The target is an RNHCP domain-containing protein from an unclassified Chloroflexota bacterium, and the sequence shown may be just one domain of it. The site combines a helical face with neighboring strands and loops, offering both hydrophobic and polar side chains.

Target sequence: MSACKAIMQPIGLTMKRRKNKYGAWSFGELMLIHCCNDCGKISINRIAADDLVEKLMELFSESLSLSVNTRKLLERIGIDILQEEHAKLVVCQLQGVCQH

The binder is a nanobody, numbered sequentially rather than by an antibody scheme.

Starting sequence: QVQLQESGGGLVQPGGSLRLSCAASGSISSIAWMGWYRQVPGKERELVATILKDGTTYFADSARGRFTISRGNAKNTVYLQMNNLKPEDTAVYYCWSFSGGGRPRQTWGQGTQVTVSS

In silico complex, binder last:
């Protein structure tokens, strides 16, 4: 299914998990969630090389205000939006500040 | 800003029907999704139905087959047609909208009571 390419607005972050060659899930890749303002369809996009880390952190922080209801709708369409419990993962992946 | 106003709630006997309406005003061009949630006292709000700007719809399992959601001609009003109502459908029904680019991202109506009682 092609993603809508009209006016796309970033609304949060998600994690794309990948299976390794043994079929086990590995560490995921941070991805952007966009909403098309013309049709309402959601797309998942790779973070571009020119996306500023500061702006991505602002987006994540803003997305924490999304209600449980919005999050459940995203889950129903197959999207696991990252939330406050994932903050350490987000910081680690975007800023390189990993805590064990 | 988006404002939402529900109407159409009330008391109905089991097996009856109601049609809820939600009118959006303000920055309505930014609205990507509109829908209905409901809340029974003591429980979390739950999805009933959502309609995207292109007309795509999503329903909770409890609503599928009995409820329909539609937009009006100007696409700033949504309707929830509820048929074959059951006592467990008793709740406050909230209109809800999500804006892809606008702020705030989400807007809730004041809610309208639906009571299904024998």
């Amino acid at each position: 299914m092609s993603a809508c390419k009209a006016i796309m607005q970033p609304i949060g972050l998600t994690m794309k998990r990948r299976k390794n060659k043994y079929g086990a899930w590995s560490f995921g890749e941070l991805m952007l969630i966009h909403c098309c303002n013309d049709c309402g369809k959601i797309s998942i996009n790779r973070i571009a090389a020119d996306d500023l880390v500061e702006k991505l952190m602002e987006l994540f922080s803003e997305s924490l205000s999304l209600s449980v209801n919005t999050r459940k709708l995203l889950e129903r369409i197959g999207i696991d939006i990252l939330q406050e419990e994932h903050a350490k993962l987000v910081v680690c992946q975007l800023q390189g500040v990993c805590q064990h | 800003q988006v404002q939402l106003q529900e109407s159409g709630g009330g008391l109905v006997q089991p097996g009856g029907s109601l049609r809820l309406s939600c009118a959006a005003s303000g920055s309505i061009s930014s609205i990507a999704w509109m829908g209905w949630y409901r809340q029974v006292p003591g429980k979390e709000r739950e999805l009933v139905a959502t309609i995207l700007k292109d007309g795509t719809t999503y329903f909770a399992d409890s609503a599928r087959g009995r409820f329909t959601i539609s937009r009006g001609n100007a696409k700033n009003t949504v309707y929830l047609q509820m048929n074959n109502l059951k006592p467990e459908d008793t709740a406050v029904y909230y209109c809800w909208s999500f804006s892809g680019g606008g702020r705030p991202r989400q807007t809730w109506g004041q809610g309208t009571q639906v009571t299904v009682s024998s």

Every structure and binding effect here is computed, not measured. Each variant is compared with the parent sequence, meaning the best design up to that point.

## L52V, G100T and Q106Y

Binder L52 rests on target G40 and K41, G100 grazes target Q9, I11 and C35, and Q106 packs against target L66 while hydrogen-bonding to S67 and T70. Which way does binding move with L52V, G100T and Q106Y?

Predicted binding deteriorates, and the parent sequence stays. No reliable pose emerges, so the cause is unclear.

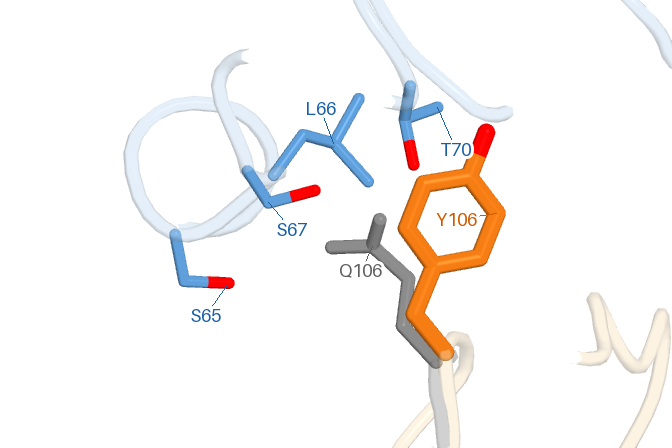
Q106Y, laid onto the parent's pose near target L66, S67 and T70, with the old side chain gray, the new one orange and target residues blue. Only one of the repeated predictions is pictured each time, with dashes for its possible hydrogen bonds; the discussion ignores those that don't recur across predictions.

## Q106D

Binder Q106 still contacts target L66, S67 and T70. Does Q106D alone lose or gain affinity?

It gains a great deal of predicted affinity and becomes the parent sequence. D106 keeps the hydrogen bonds to both target residues, while binder R105 takes over the packing on L66. A charged carboxylate probably accepts bonds from the serine and threonine hydroxyls better than a neutral amide does.

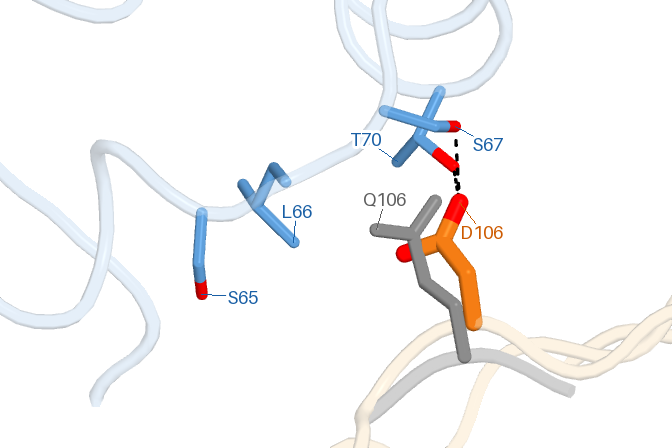
Q106D beside target L66, S67 and T70.

## D54S, G102Y and P104I

Binder D54 contacts target C39 and forms a salt bridge with K41; G102 and P104 have no lasting partners. If the parent sequence acquires D54S, G102Y and P104I, where does binding go?

Downward, by prediction, so the edits are dropped. I104 reaches target I11, L59 and L66, and Y102 brushes E62. However, the K41 bridge disappears, as do binder R103's bridge to target E62 and R105's hydrogen bond to target P10. These losses may outweigh the added packing.

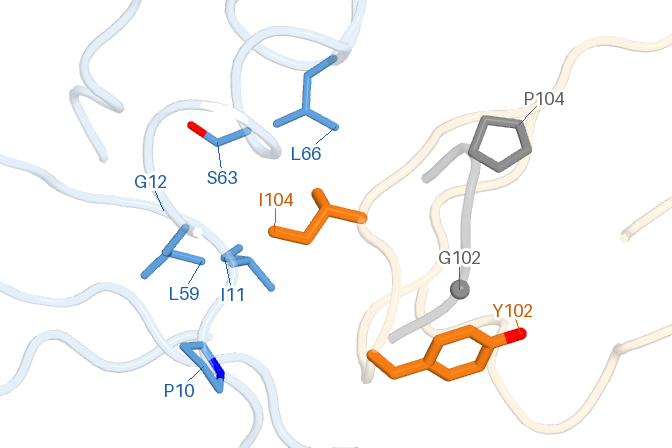
P104I and G102Y near target I11, L59 and L66, with the old binder laid onto the new pose.

## Y58K, G102Y and P104I

Binder Y58 lies against target I77, while G102 and P104 remain unengaged. Would Y58K, G102Y and P104I loosen the grip?

Yes, the modelled grip loosens, and the parent sequence stands. K58 scarcely reaches I77, and Y102 only skims target Q9. I104 packs broadly, but binder R105 loses target P10 and I11, suggesting that CDR3 merely trades contacts.

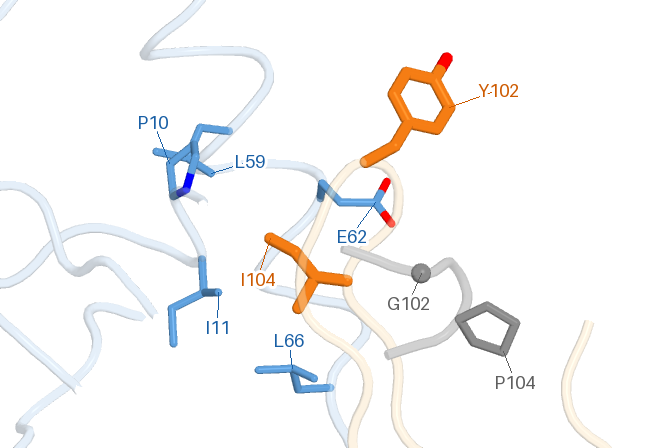
P104I and G102Y near target P10, I11, L59, E62 and L66, with the old binder overlaid on the new pose.

## D106E

Binder D106 hydrogen-bonds to target S67 and T70. Would lengthening it with D106E hurt?

No, binding is expected to hold about steady, and D106 is kept. E106 preserves both bonds and adds one to the S67 backbone. The carboxylate seems to matter more than its exact reach.

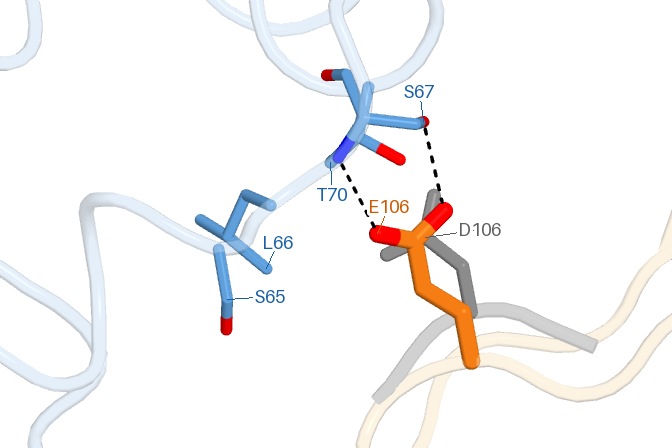
D106E beside target S67 and T70.

## W33F, K53V and G101S

Binder W33 hydrogen-bonds to the target G40 backbone and packs on G40, I42, L73, L74 and I77. K53 engages target N37 through C39, and G101 grazes Q9. How does binding respond to W33F, K53V and G101S?

There is no clear predicted change, so the parent sequence stays. The pose shifts: F33 retains target L73, L74 and I77, V53 meets G40 and K41, and binder S29 takes over the N37 loop. Those replacements may offset the losses.

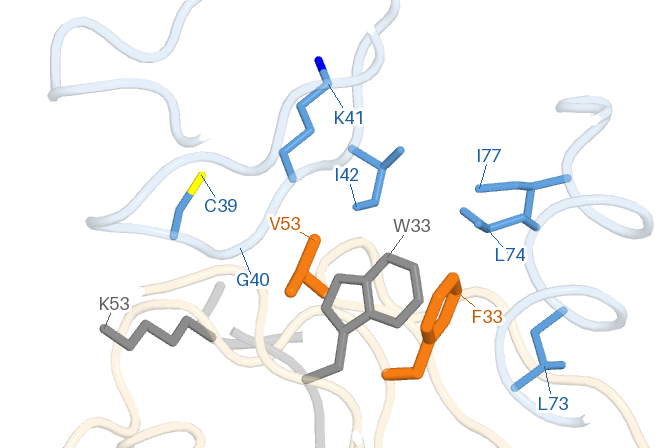
W33F and K53V near target G40, K41, L73, L74 and I77.

## D54S, G100L and D106E

Binder D54 holds target C39 and K41, G100 skims the strands around target I11 and C35, and D106 bonds to target S67 and T70. Is affinity lost or gained with D54S, G100L and D106E?

Predicted affinity is lost, and nothing carries forward. L100 packs on target Q9, C35 and N37, but the salt bridges to K41 and E62 go, along with binder F98's contact with I11. Since D106E alone is neutral, the other edits are likelier causes.

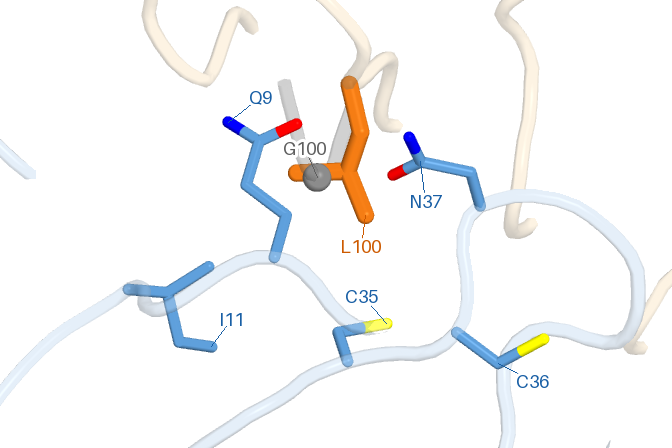
G100L near target Q9, C35 and N37.

## Y58H, F98M and D106S

Binder Y58 touches target I77, F98 packs on target I11, L66 and T70, and D106 bonds to target S67 and T70. Suppose Y58H, F98M and D106S are introduced: which way does binding move?

Sharply downward in the prediction, with no dependable pose, so the set is discarded. Removing both the central phenyl ring and the useful carboxylate is a plausible cause.

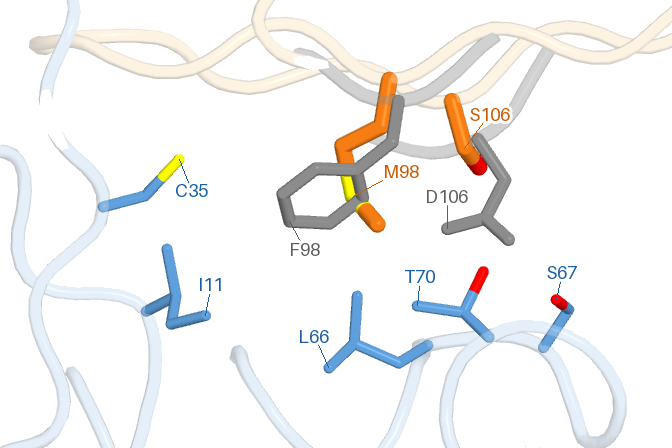
F98M and D106S, laid onto the parent's pose near target I11, L66, S67 and T70.

## S30T and W33D

Binder S30 brushes target N37, and W33 covers the hydrophobic patch around target L74. Would S30T and W33D cost the binder its grip?

Yes, the predicted grip loosens greatly, leaving no credible pose, and the parent sequence remains. W33D is the likelier cause, since a charge is costly to bury against leucines and isoleucines.

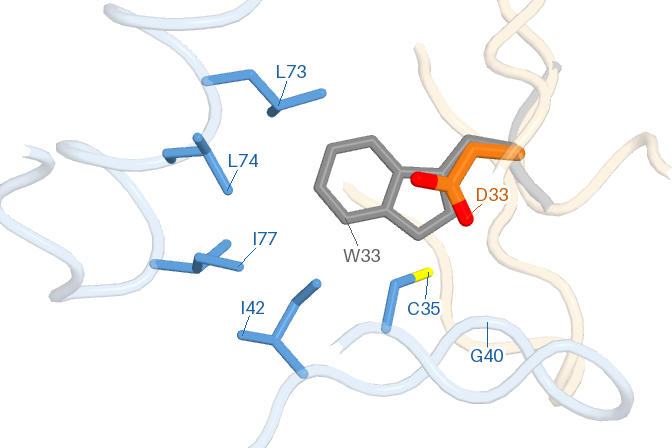
W33D, laid onto the parent's pose near target I42, L73, L74 and I77.

## D54E, Y58K and F98V

Binder D54 contacts target C39 and K41, Y58 meets target I77, and F98 spans target I11, L66 and T70. Would D54E, Y58K and F98V hurt?

Yes, they are predicted to weaken binding severely and are dropped. The pose is uncertain, but valine may be too small to fill the space F98 occupies.

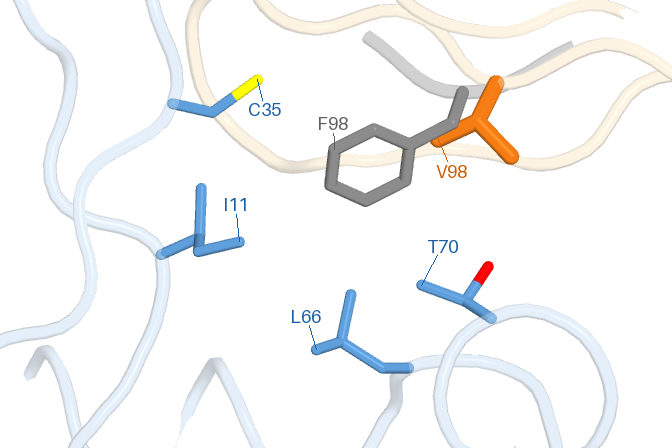
F98V near target I11, C35, L66 and T70.

## S29A, T50R and F98N

Binder S29 grazes target N37, T50 packs on target L73, and F98 sits against target I11, L66 and T70. What happens with S29A, T50R and F98N?

Computed binding deteriorates sharply, no pose is trustworthy, and the parent sequence stays. Arginine and asparagine both bring polar groups to hydrophobic surfaces, so either could be responsible.

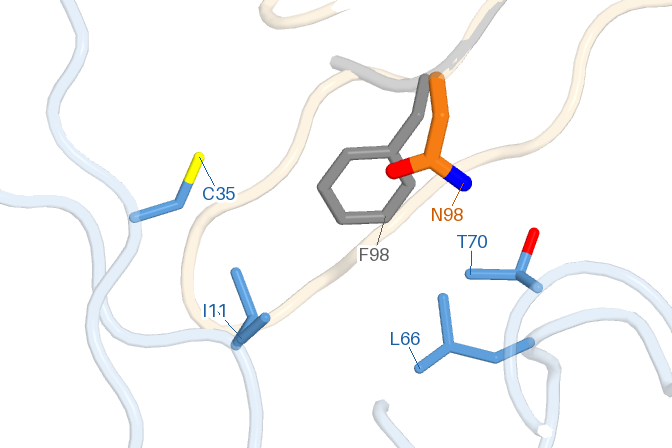
F98N, laid onto the parent's pose near target I11, L66 and T70.

## W96Y

Binder W96 packs against target L73. Does W96Y lose or gain affinity?

It loses predicted affinity, so tryptophan stays. Y96 hardly contacts L73, suggesting that the larger ring system is needed to reach this helix.

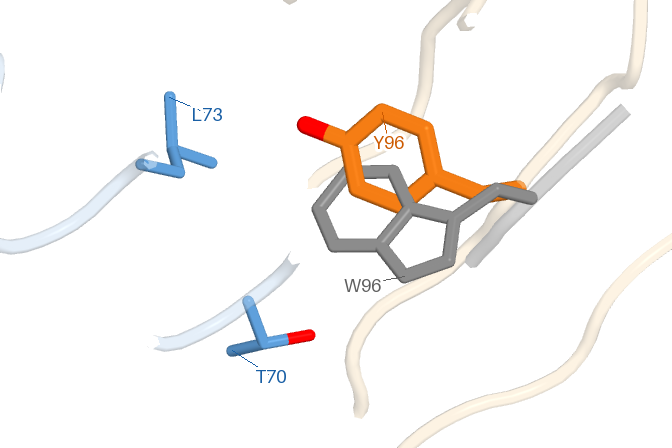
W96Y beside target T70 and L73.

## A32L and G102Y

Binder A32 lightly touches target C35, C36 and G40, and G102 has no stable contact. Where would A32L and G102Y take binding?

Steeply downward, the prediction says, and the pair is set aside. Without a reliable pose, the contacts offer no explanation.

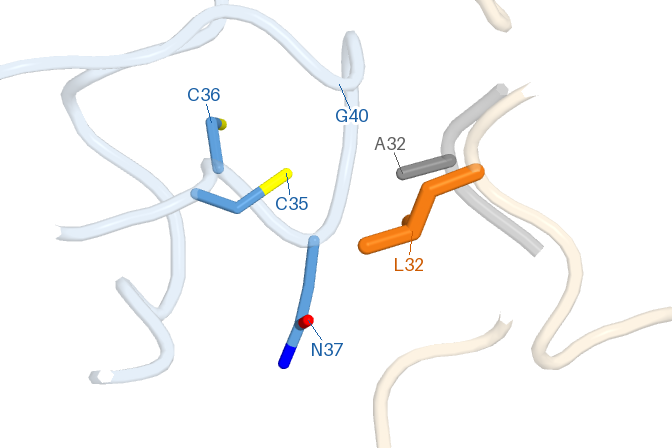
A32L near target C35, C36, N37 and G40.

## G102Y and P104I

Neither binder G102 nor P104 has a steady target partner. Would G102Y and P104I by themselves loosen the grip?

Yes, it is predicted to loosen, and the parent sequence stands. I104 packs on target I11 and L66, while Y102 only brushes Q9 and E62. Binder R105 loses target P10, I11 and L66, so isoleucine may simply displace a useful neighbor in this pose.

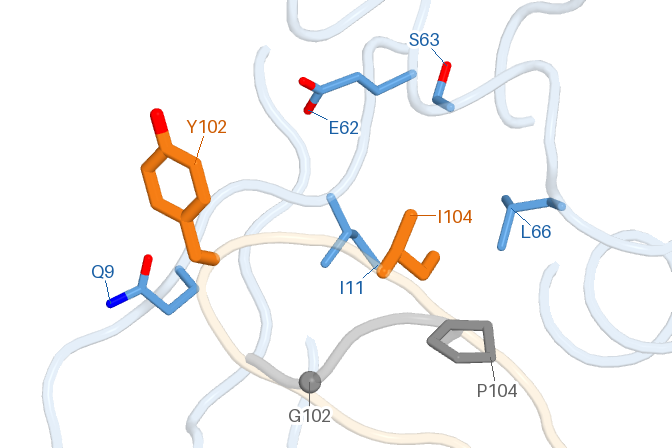
G102Y and P104I near target Q9, I11, E62 and L66, with the old binder laid onto the new pose.

## A32L, D54S and G102Y

Binder A32 skims target C35, C36 and G40, D54 holds target C39 and K41, and G102 is unengaged. Would combining A32L, D54S and G102Y hurt?

No, predicted binding improves, making this the parent sequence. L32 packs on target C35 and N37, Y102 settles on P10 and K55, and binder G101 hydrogen-bonds to target Q9 and P10. Binder W33 loses target G40, and S54 keeps C39 but lacks the K41 bridge.

D54S is all that separates this from the A32L and G102Y variant, yet it also appears in weaker ones. Its value evidently depends on context; perhaps releasing K41 lets the binder accommodate both larger side chains.

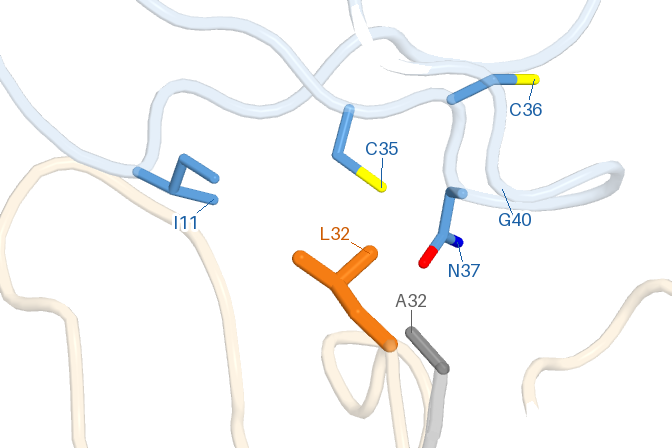
A32L near target C35, C36, N37 and G40.

## Y58K and P104I

Binder Y58 now has no lasting contact, whereas P104 packs on target I11, L59, E62 and S63. Which way does binding move with Y58K and P104I?

Predicted binding improves, and both edits carry forward. K58 makes no steady contact, I104 extends the packing to target L66, and Y102 gains target L59, although S54 loses target C39. Unlike in earlier parents, position 104 already sits on this patch, which may explain why isoleucine now fits. Neither edit is isolated, however.

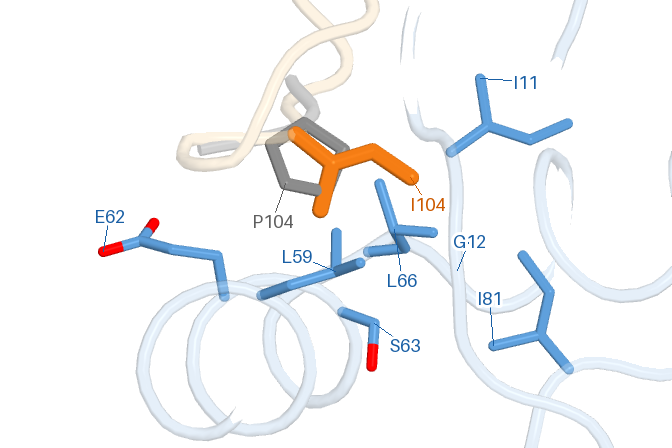
P104I among target I11, L59, E62, S63 and L66.

## Y102P

Binder Y102 packs on target P10, K55 and L59. Is affinity lost or gained with Y102P?

Much predicted affinity is lost, so tyrosine stays. P102 only grazes target E62, and binder G101 loses its backbone bond to target P10. Proline probably both removes the ring's packing and bends the loop unfavorably.

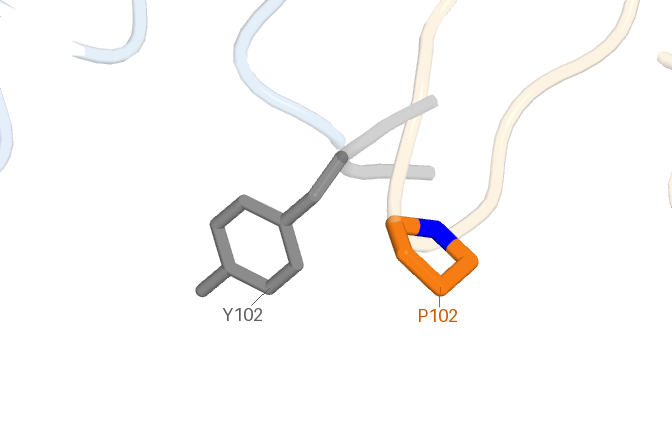
Y102P, with the old binder laid onto the new pose and no target residue close enough to draw.

## What the predictions favor

The best design carries A32L, D54S, Y58K, G102Y, P104I and Q106D, and is predicted to bind far better than the starting sequence.

Final sequence: QVQLQESGGGLVQPGGSLRLSCAASGSISSILWMGWYRQVPGKERELVATILKSGTTKFADSARGRFTISRGNAKNTVYLQMNNLKPEDTAVYYCWSFSGGYRIRDTWGQGTQVTVSS

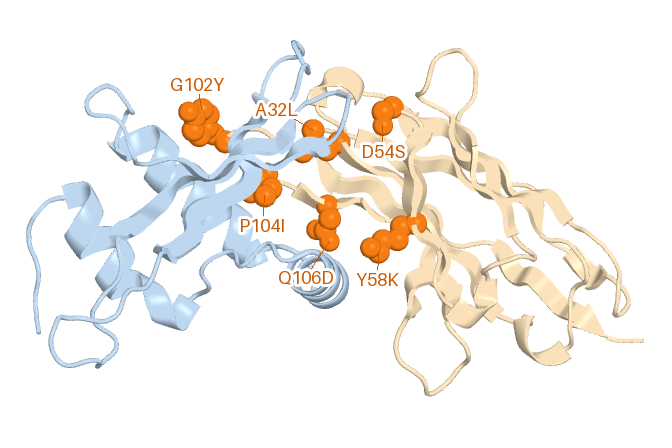
The final complex, with the target pale blue, the binder pale orange and side chains that differ from the start as orange spheres.

The predictions favor a binder whose CDR3 carries much of the interface. Position 106 suits a carboxylate facing target S67 and T70, while binder R103 and R105 pair with target E58 and E62. Tyrosine at 102 covers target P10, K55 and L59, and isoleucine at 104 fills the patch around target I11, L59 and L66.

Aromatics supply the core: binder W96 against target L73, F98 against I11, L66 and T70, and tryptophan or possibly phenylalanine at 33 against L74 and I77. Leucine at 32 suits target C35 and N37 when accompanied by binder S54 and Y102.

The predictions argue against shrinking W96 or putting proline at 102 and, less directly, against replacing F98 or burying a charge at 33. Bulk at 32, 102 and 104 pays only in the right combination, so each addition should be judged alongside the contacts it displaces.